User: The target is the MucB/RseB C-terminal domain-containing protein from the Pseudomonas syringae group.
Target sequence: MAWHSDWLPPGFEVSSSSVRKDPATQSSVTRLMYGDGLAQFSVFVEVVKGASSSDIRTQLGPTVAVSRRLTTPQGDMMVTVVGEGPMGTAERIALSMRNDETPVKK
Starting binder: MNFTEEEKEELEKLFEKYKKKHPELSGILNILEYFIEDGTDEELKAFLAQVKEEIKTDPSLSEEEISVLKEVIELIESFLN

This is the structural model for those sequences.
Amino acid sequence: MAWHSDWLPPGFEVSSSSVRKDPATQSSVTRLMYGDGLAQFSVFVEVVKGASSSDIRTQLGPTVAVSRRLTTPQGDMMVTVVGEGPMGTAERIALSMRNDETPVKK
Amino acid sequence: MNFTEEEKEELEKLFEKYKKKHPELSGILNILEYFIEDGTDEELKAFLAQVKEEIKTDPSLSEEEISVLKEVIELIESFLN
């Protein structure tokens, strides 16, 4: 299973990908970093637990944060994008998140 | 990120407590934990601003959930200064 964005701004590519499991809760968070060598976005994907978060967009100076809830074959996911850049870019990255691989069925 | 080991331990204990007590907040707390460990001040501050806006605008948050988020925000911000 691999998360990625179907759309990135020109020149952007993935620079890192990681998954962290919290041993206390068994929850996991996928973090992806996308960059063009100058600017960077961090993208977080996690399973929605309990109450849903609202879709929210904020900006603090040049830095934006966008959270969107997505319905996927793996269930409801929360996607959060944080980085320097236009709000619309962060939002489009969040909305373009996909999981390319189907889980292996045995 | 300029958190001392003691500040990180205090936050870690608080996050572990509240993830267990309020699992519906685990998403927000997980992202905060990532930024505290491996983010920039600018990223952390931008996400804190987003959480503050959610407190003001999301009617589905209970009073207890709001109190927890405010406690977490205040502690993080006290360490940033």
């Amino acid at each position: 299973m691999a998360w990625h964005s179907d759309w990135l701004p020109p020149g952007f590519e993935v620079s890192s990908s990681s998954v962290r499991k919290d041993p206390a809760t068994q929850s996991s968070v996928t973090r992806l970093m996308y960059g063009d060598g100058l600017a960077q976005f961090s993208v977080f994907v996690e399973v929605v637990k309990g109450a849903s978060s609202s879709d929210i967009r904020t900006q603090l100076g040049p830095t934006v944060a966008v959270s969107r809830r997505l319905t996927t074959p793996q269930g409801d996911m929360m996607v959060t994008v944080v980085g320097e850049g236009p709000m619309g870019t962060a939002e489009r990255i969040a909305l373009s998140m996909r999981n390319d691989e189907t889980p292996v069925k045995k | 990120m300029n958190f001392t080991e003691e500040e990180k331990e205090e936050l870690e204990k608080l996050f572990e407590k509240y993830k267990k007590k309020h699992p519906e907040l685990s998403g927000i707390l997980n992202i905060l934990e990532y930024f505290i460990e491996d983010g920039t001040d600018e990223e952390l501050k931008a996400f804190l601003a987003q959480v503050k806006e959610e407190i003001k605008t999301d009617p589905s948050l209970s009073e207890e959930e709001i109190s927890v988020l405010k406690e977490v925000i205040e502690l993080i911000e006290s360490f940033l200064n």

Expert: All structures and changes in binding here are predictions, not measurements.

User: Does the binder bind better with D to K at position 38 and E to V at position 54?

Expert: No, it is predicted to bind worse. The binder's loop residue D38 makes a salt bridge and backbone hydrogen bond with the target's R31, while E54, in helix 3, rests against the target's I56. Lysine could repel R31, but the mutant's placement is too uncertain to confirm that. The starting design remains the running best.

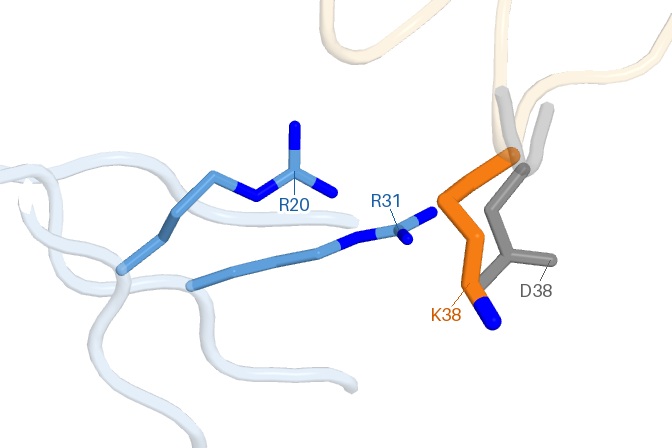
D to K at position 38, overlaid on the earlier pose near R20 and R31, with the old side chain gray, the new one orange and target residues blue. Dashes in these pictures mark polar contacts in a single prediction; a bond that most other predictions lack is treated as absent in the text.

User: With G to K at position 27 and E to F at position 53, does it hold on as well as before?

Expert: No, its predicted hold is far weaker. The binder's G27, in helix 2, and E53, in helix 3, only graze the target's E46 and T58, respectively. Both replacements add bulk, but without a reliable pose the cause is unclear.

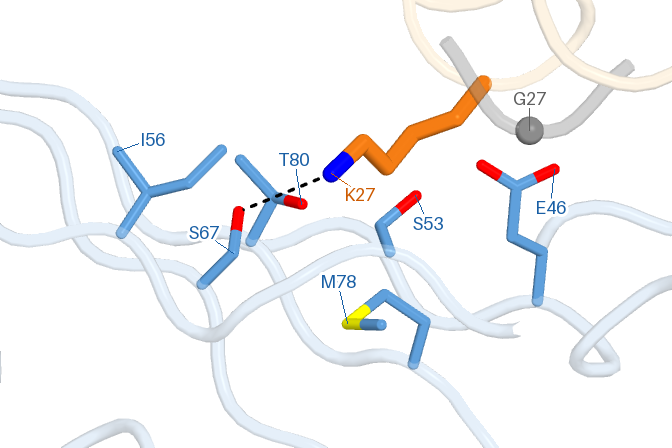
G to K at position 27, with target residues including E46, I56 and M78.

User: What do Y to W at position 34 and E to A at position 54 do to the complex's strength?

Expert: Nothing notable is predicted, so neither is kept. Y34, in helix 2, lies against the target's R20, V29, R31 and F44 and hydrogen-bonds to R20's backbone. Tryptophan loses that bond and V29 but reaches S18, so its broad ring may compensate. Alanine hardly reaches the target's I56.

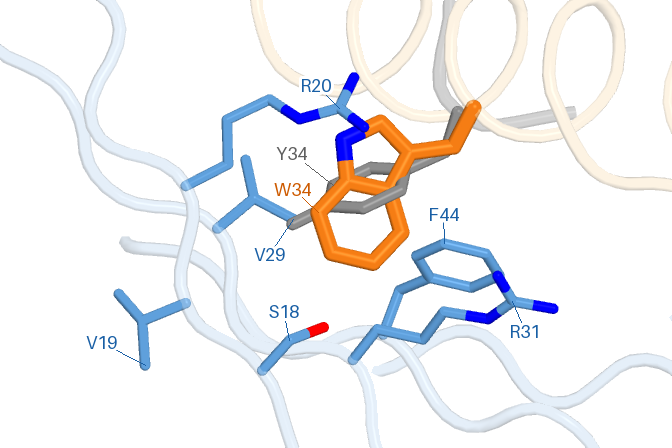
Y to W at position 34, with the target's S18, R20, V29, R31 and F44.

User: Is binding better with E to A at position 37 and E to D at position 43?

Expert: No, it is computed to be worse. E37, in helix 2, brushes the target's R20, and E43, in helix 3, leans on its V82. Removing a charge or shortening a side chain could cost these contacts, but the mutant has no dependable pose to check.

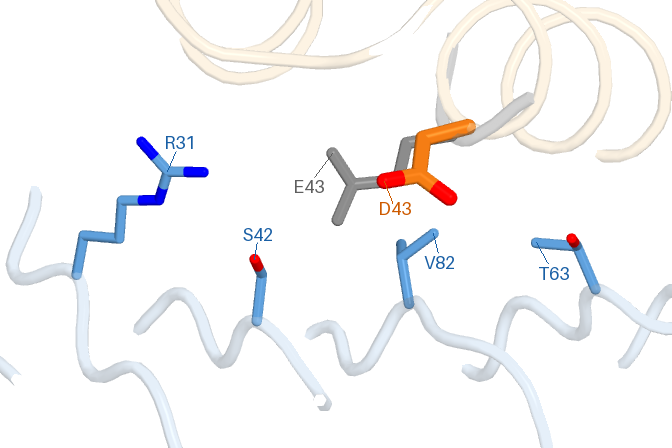
E to D at position 43, overlaid on the earlier pose near the target's R31, T63 and V82.

User: Does the mutant with Q to L at position 50 keep its grip?

Expert: Yes, and the predicted grip improves. Q50, in helix 3, touches the target's I56 and A65 and hydrogen-bonds to S67. Leucine gives up the bond but nestles among I56, T58, A65, V66 and S67, a largely nonpolar patch that probably suits a hydrocarbon better than an amide. The binder's Y34 also gains a hydrogen bond to the target's S18. This becomes the running best.

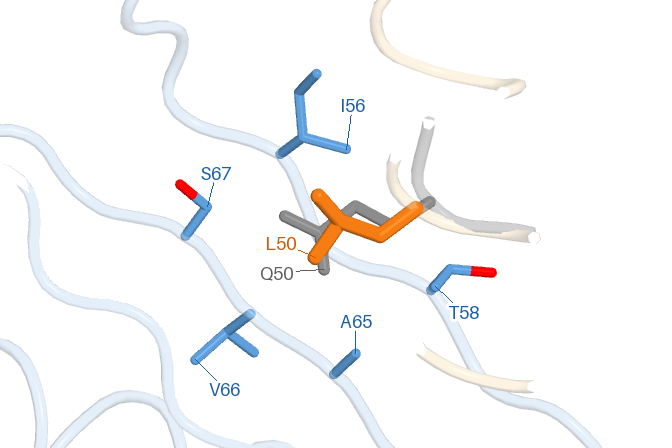
Q to L at position 50, with the target's I56, T58, A65, V66 and S67.

User: How do G to Y at position 27 and F to A at position 47 affect the complex?

Expert: Its predicted strength hardly changes, and neither is kept. Tyrosine reaches the target's E46 and M78, while alanine, in helix 3, loses the contact F47 makes with the target's T80. Neighboring contacts also shuffle, so gains and losses may cancel.

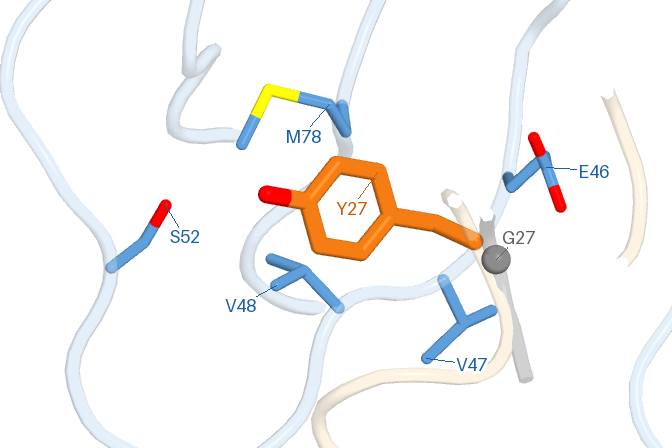
G to Y at position 27, with target residues including E46 and M78.

User: Does it bind better with N to L at position 30 and E to K at position 54?

Expert: Yes, far better in the prediction, making this the running best. N30, in helix 2, hydrogen-bonds to the target's S27 and touches V29, whereas leucine spreads across R20, S27, S28 and V29. K54 stays against the target's I56 and adds a hydrogen bond to S52. Elsewhere, the binder's S26 picks up a bond to the target's S27, and K19 loses its salt bridge to the target's D22. Wider nonpolar coverage and lysine's reach could both help, but their shares cannot be separated.

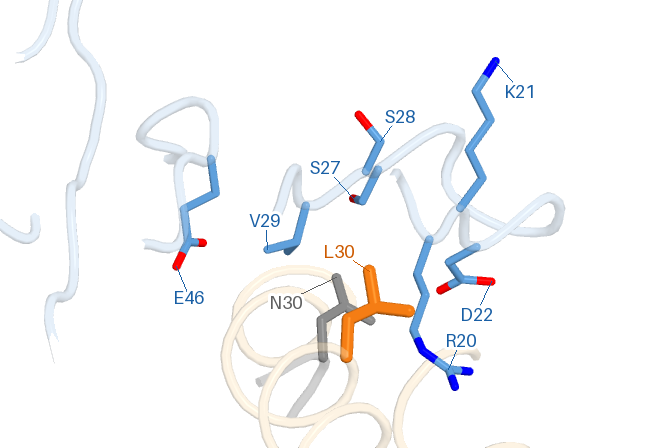
N to L at position 30, with target residues including R20, S27, S28 and V29.

User: Does it hold on as well with E to L at position 24 and A to Q at position 49?

Expert: Yes, about as well by prediction, so the running best stands. Position 24, in helix 2, only skims the target's K49 with either side chain. The binder's longer Q49, in helix 3, settles against the target's T58 without evident benefit.

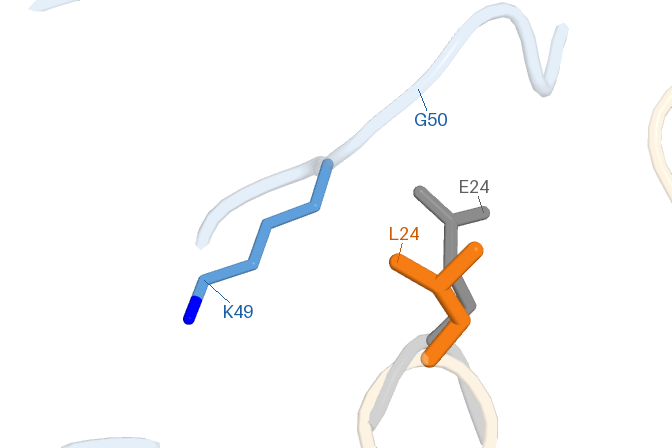
E to L at position 24, with the target's K49 and G50.

User: What do P to Y at position 23 and Y to R at position 34 do to the complex?

Expert: They are predicted to weaken it greatly, and the binder sits differently. Position 23, in helix 2, trades the target's T25 for S54. Y34's hydrogen bonds to the backbone of the target's S18, R20 and V29 disappear. Arginine still touches F44 and forms a salt bridge with E46, but lies near the positive R20. Repulsion is a plausible cause, though losing the proline may also matter.

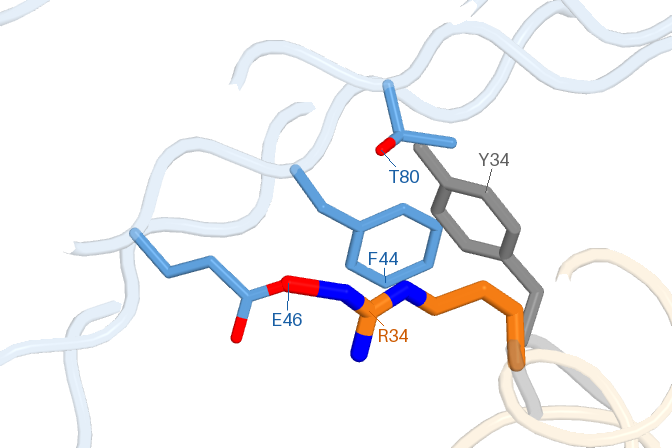
Y to R at position 34, with the old binder overlaid on the new pose near the target's F44, E46 and T80.

User: Is binding better with E to K at position 74?

Expert: No, predicted binding is about the same, and E74 stays. Neither side chain at this helix 4 position keeps in touch with the target, which probably explains the indifference. The binder's K54 loses its bond to the target's S52, apparently at little cost.

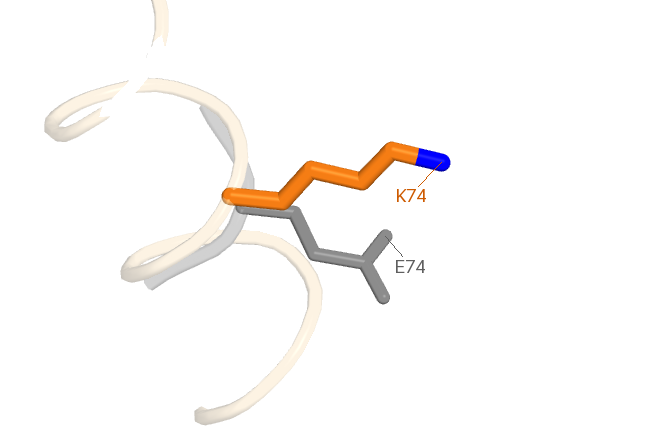
E to K at position 74, with no target residue near enough to show.

User: Does the mutant with L to S at position 30 and Y to M at position 34 hold on as well?

Expert: Yes, its modelled hold is about equal, and the running best is unchanged. Serine only grazes the target's R20 and V29. Methionine loses tyrosine's hydrogen bonds but still covers R20, V29, R31 and F44, suggesting that coverage matters more. The binder's D38 swaps its salt bridge with R31 for a backbone hydrogen bond. The contacts don't explain why giving up L30 shows no cost.

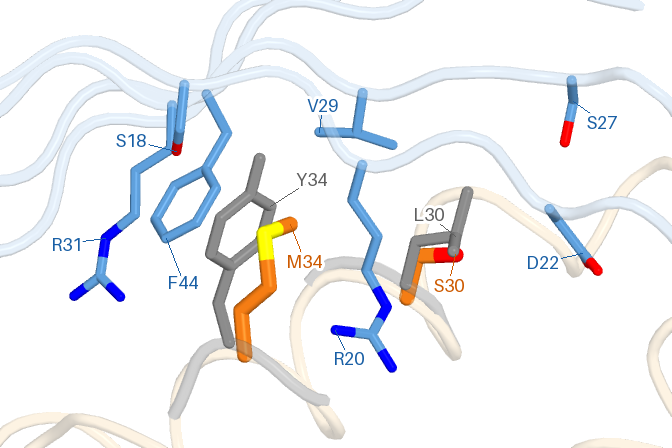
Y to M at position 34 and L to S at position 30, with target residues including R20, V29, R31 and F44.

User: How do F to W at position 35 and E to N at position 53 affect the complex?

Expert: They weaken it in the prediction. W35, in helix 2, meets the target's F44 and V82 just as phenylalanine does, and N53 keeps the contact E53 now has with the target's I56. The bond from the binder's K54 to the target's S52 goes, but that was harmless earlier, so the contacts leave this unexplained.

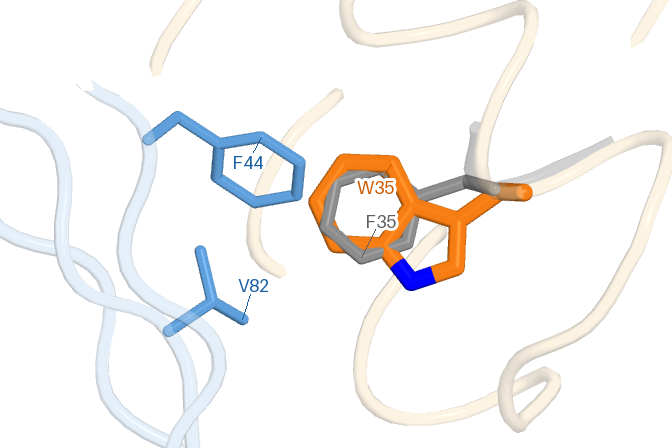
F to W at position 35, with the target's F44 and V82.

User: Does L to M at position 50 improve binding?

Expert: No, it is computed to be about the same, so leucine stays. Methionine keeps the target's I56, A65, V66 and S67 and extends to T80. The patch seems to accept either nonpolar shape.

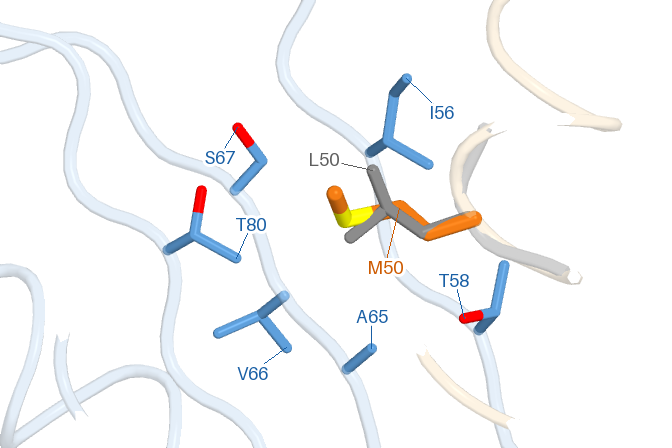
L to M at position 50, with target residues including I56, A65, S67 and T80.

User: Does it hold on as well with L to D at position 50?

Expert: No, it is predicted to hold far less well. The binder shifts, and aspartate leaves the patch around the target's I56 and A65 to touch L60 instead. Burying a charge there is probably costly, which fits leucine and methionine faring best, with neutral, polar glutamine behind them.

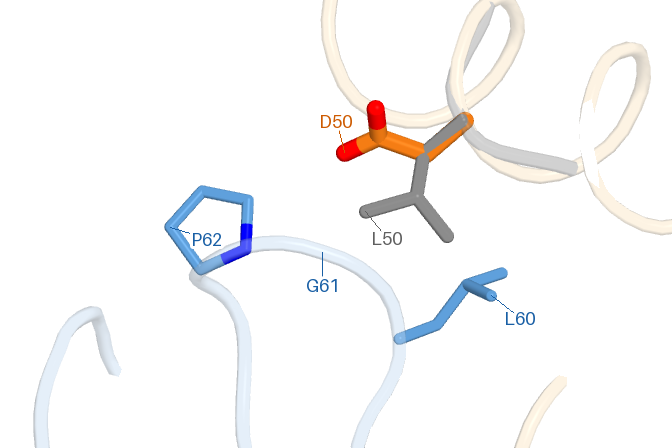
L to D at position 50, with the old binder overlaid on the new pose near the target's L60, G61 and P62.

User: What do E to L at position 24 and I to L at position 31 do to the complex?

Expert: They weaken it sharply in the prediction. L24 now lies against the target's K49. I31, in helix 2, touches the target's V29 and F44, while leucine keeps F44 but trades V29 for T80. The binder's P23, E33 and Y34 also lose contacts with the target's T25, R20 and S18, respectively. Since L24 was tolerated in another pair, suspicion falls on the altered branching at 31, though it is never tested alone.

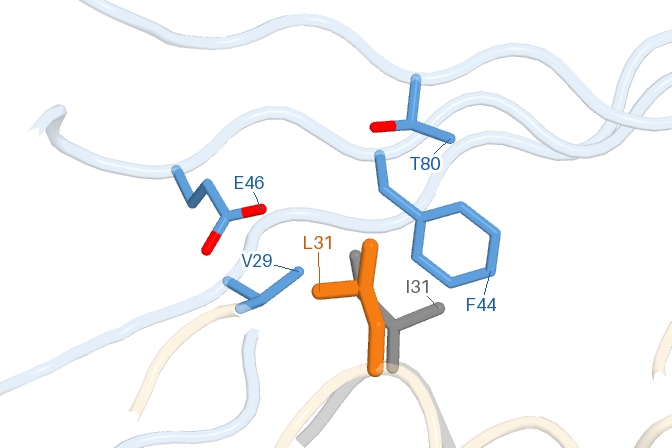
I to L at position 31, with the target's V29, F44, E46 and T80.

User: Does it bind better with S to T at position 26 and K to R at position 45?

Expert: Yes, predicted binding improves, and both are kept. S26, in helix 2, hydrogen-bonds to the target's S27, whereas threonine, with its extra methyl, rests against D22 and S27. Position 45, in helix 3, only brushes the target's L60 either way. A snugger fit at 26 may outweigh the binder's E16 approaching the like-charged D22 and P23 leaving the target's T25, but neither replacement is isolated.

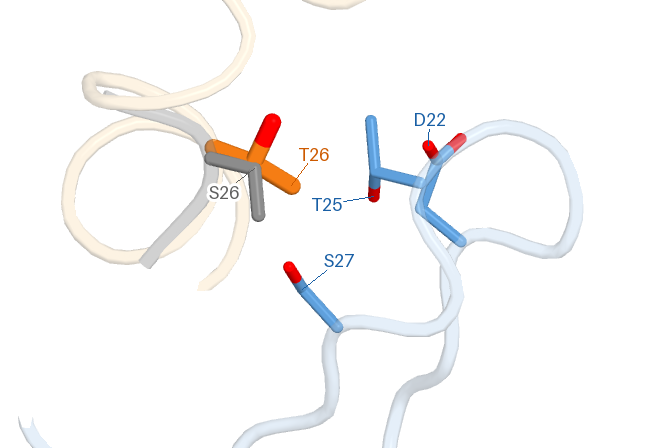
S to T at position 26, with the target's D22, T25 and S27.

User: Which design is best overall?

Expert: That latest mutant, which carries T26, L30, R45, L50 and K54. It is predicted to bind far better than the start, with a confidently modelled interface.
Final binder: MNFTEEEKEELEKLFEKYKKKHPELTGILLILEYFIEDGTDEELRAFLALVKEKIKTDPSLSEEEISVLKEVIELIESFLN

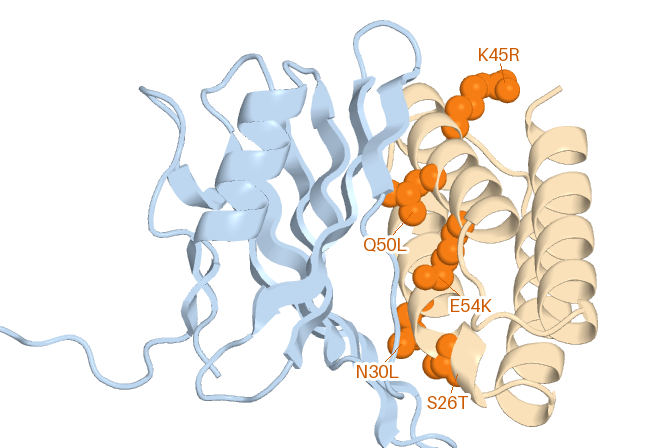
The final complex, with the target pale blue, the binder pale orange and side chains that differ from the start as orange spheres.

User: What does this target want from a binder?

Expert: The predictions favor mostly nonpolar side chains from helices 2 and 3 laid across the target's strands. The clearest case is binder position 50, which wants leucine or methionine against the target's I56, A65 and V66, and not aspartate.

The other evidence comes from paired replacements. It favors keeping the binder's I31 and F35 against the target's F44, and a large uncharged residue at 34, whether tyrosine, tryptophan or methionine, over the target's R20, V29 and R31. L30 with K54 and T26 with R45 are favored as pairs, although leucine at 30 appears dispensable.

The binder's acidic E33, E37 and D38 complement the target's R20 and R31, so positive charges at 34 or 38 are best avoided. Even conservative replacements at 31, 35 and 43 call for caution, as does pairing K27 with F53, since each appears in a mutant predicted to bind worse.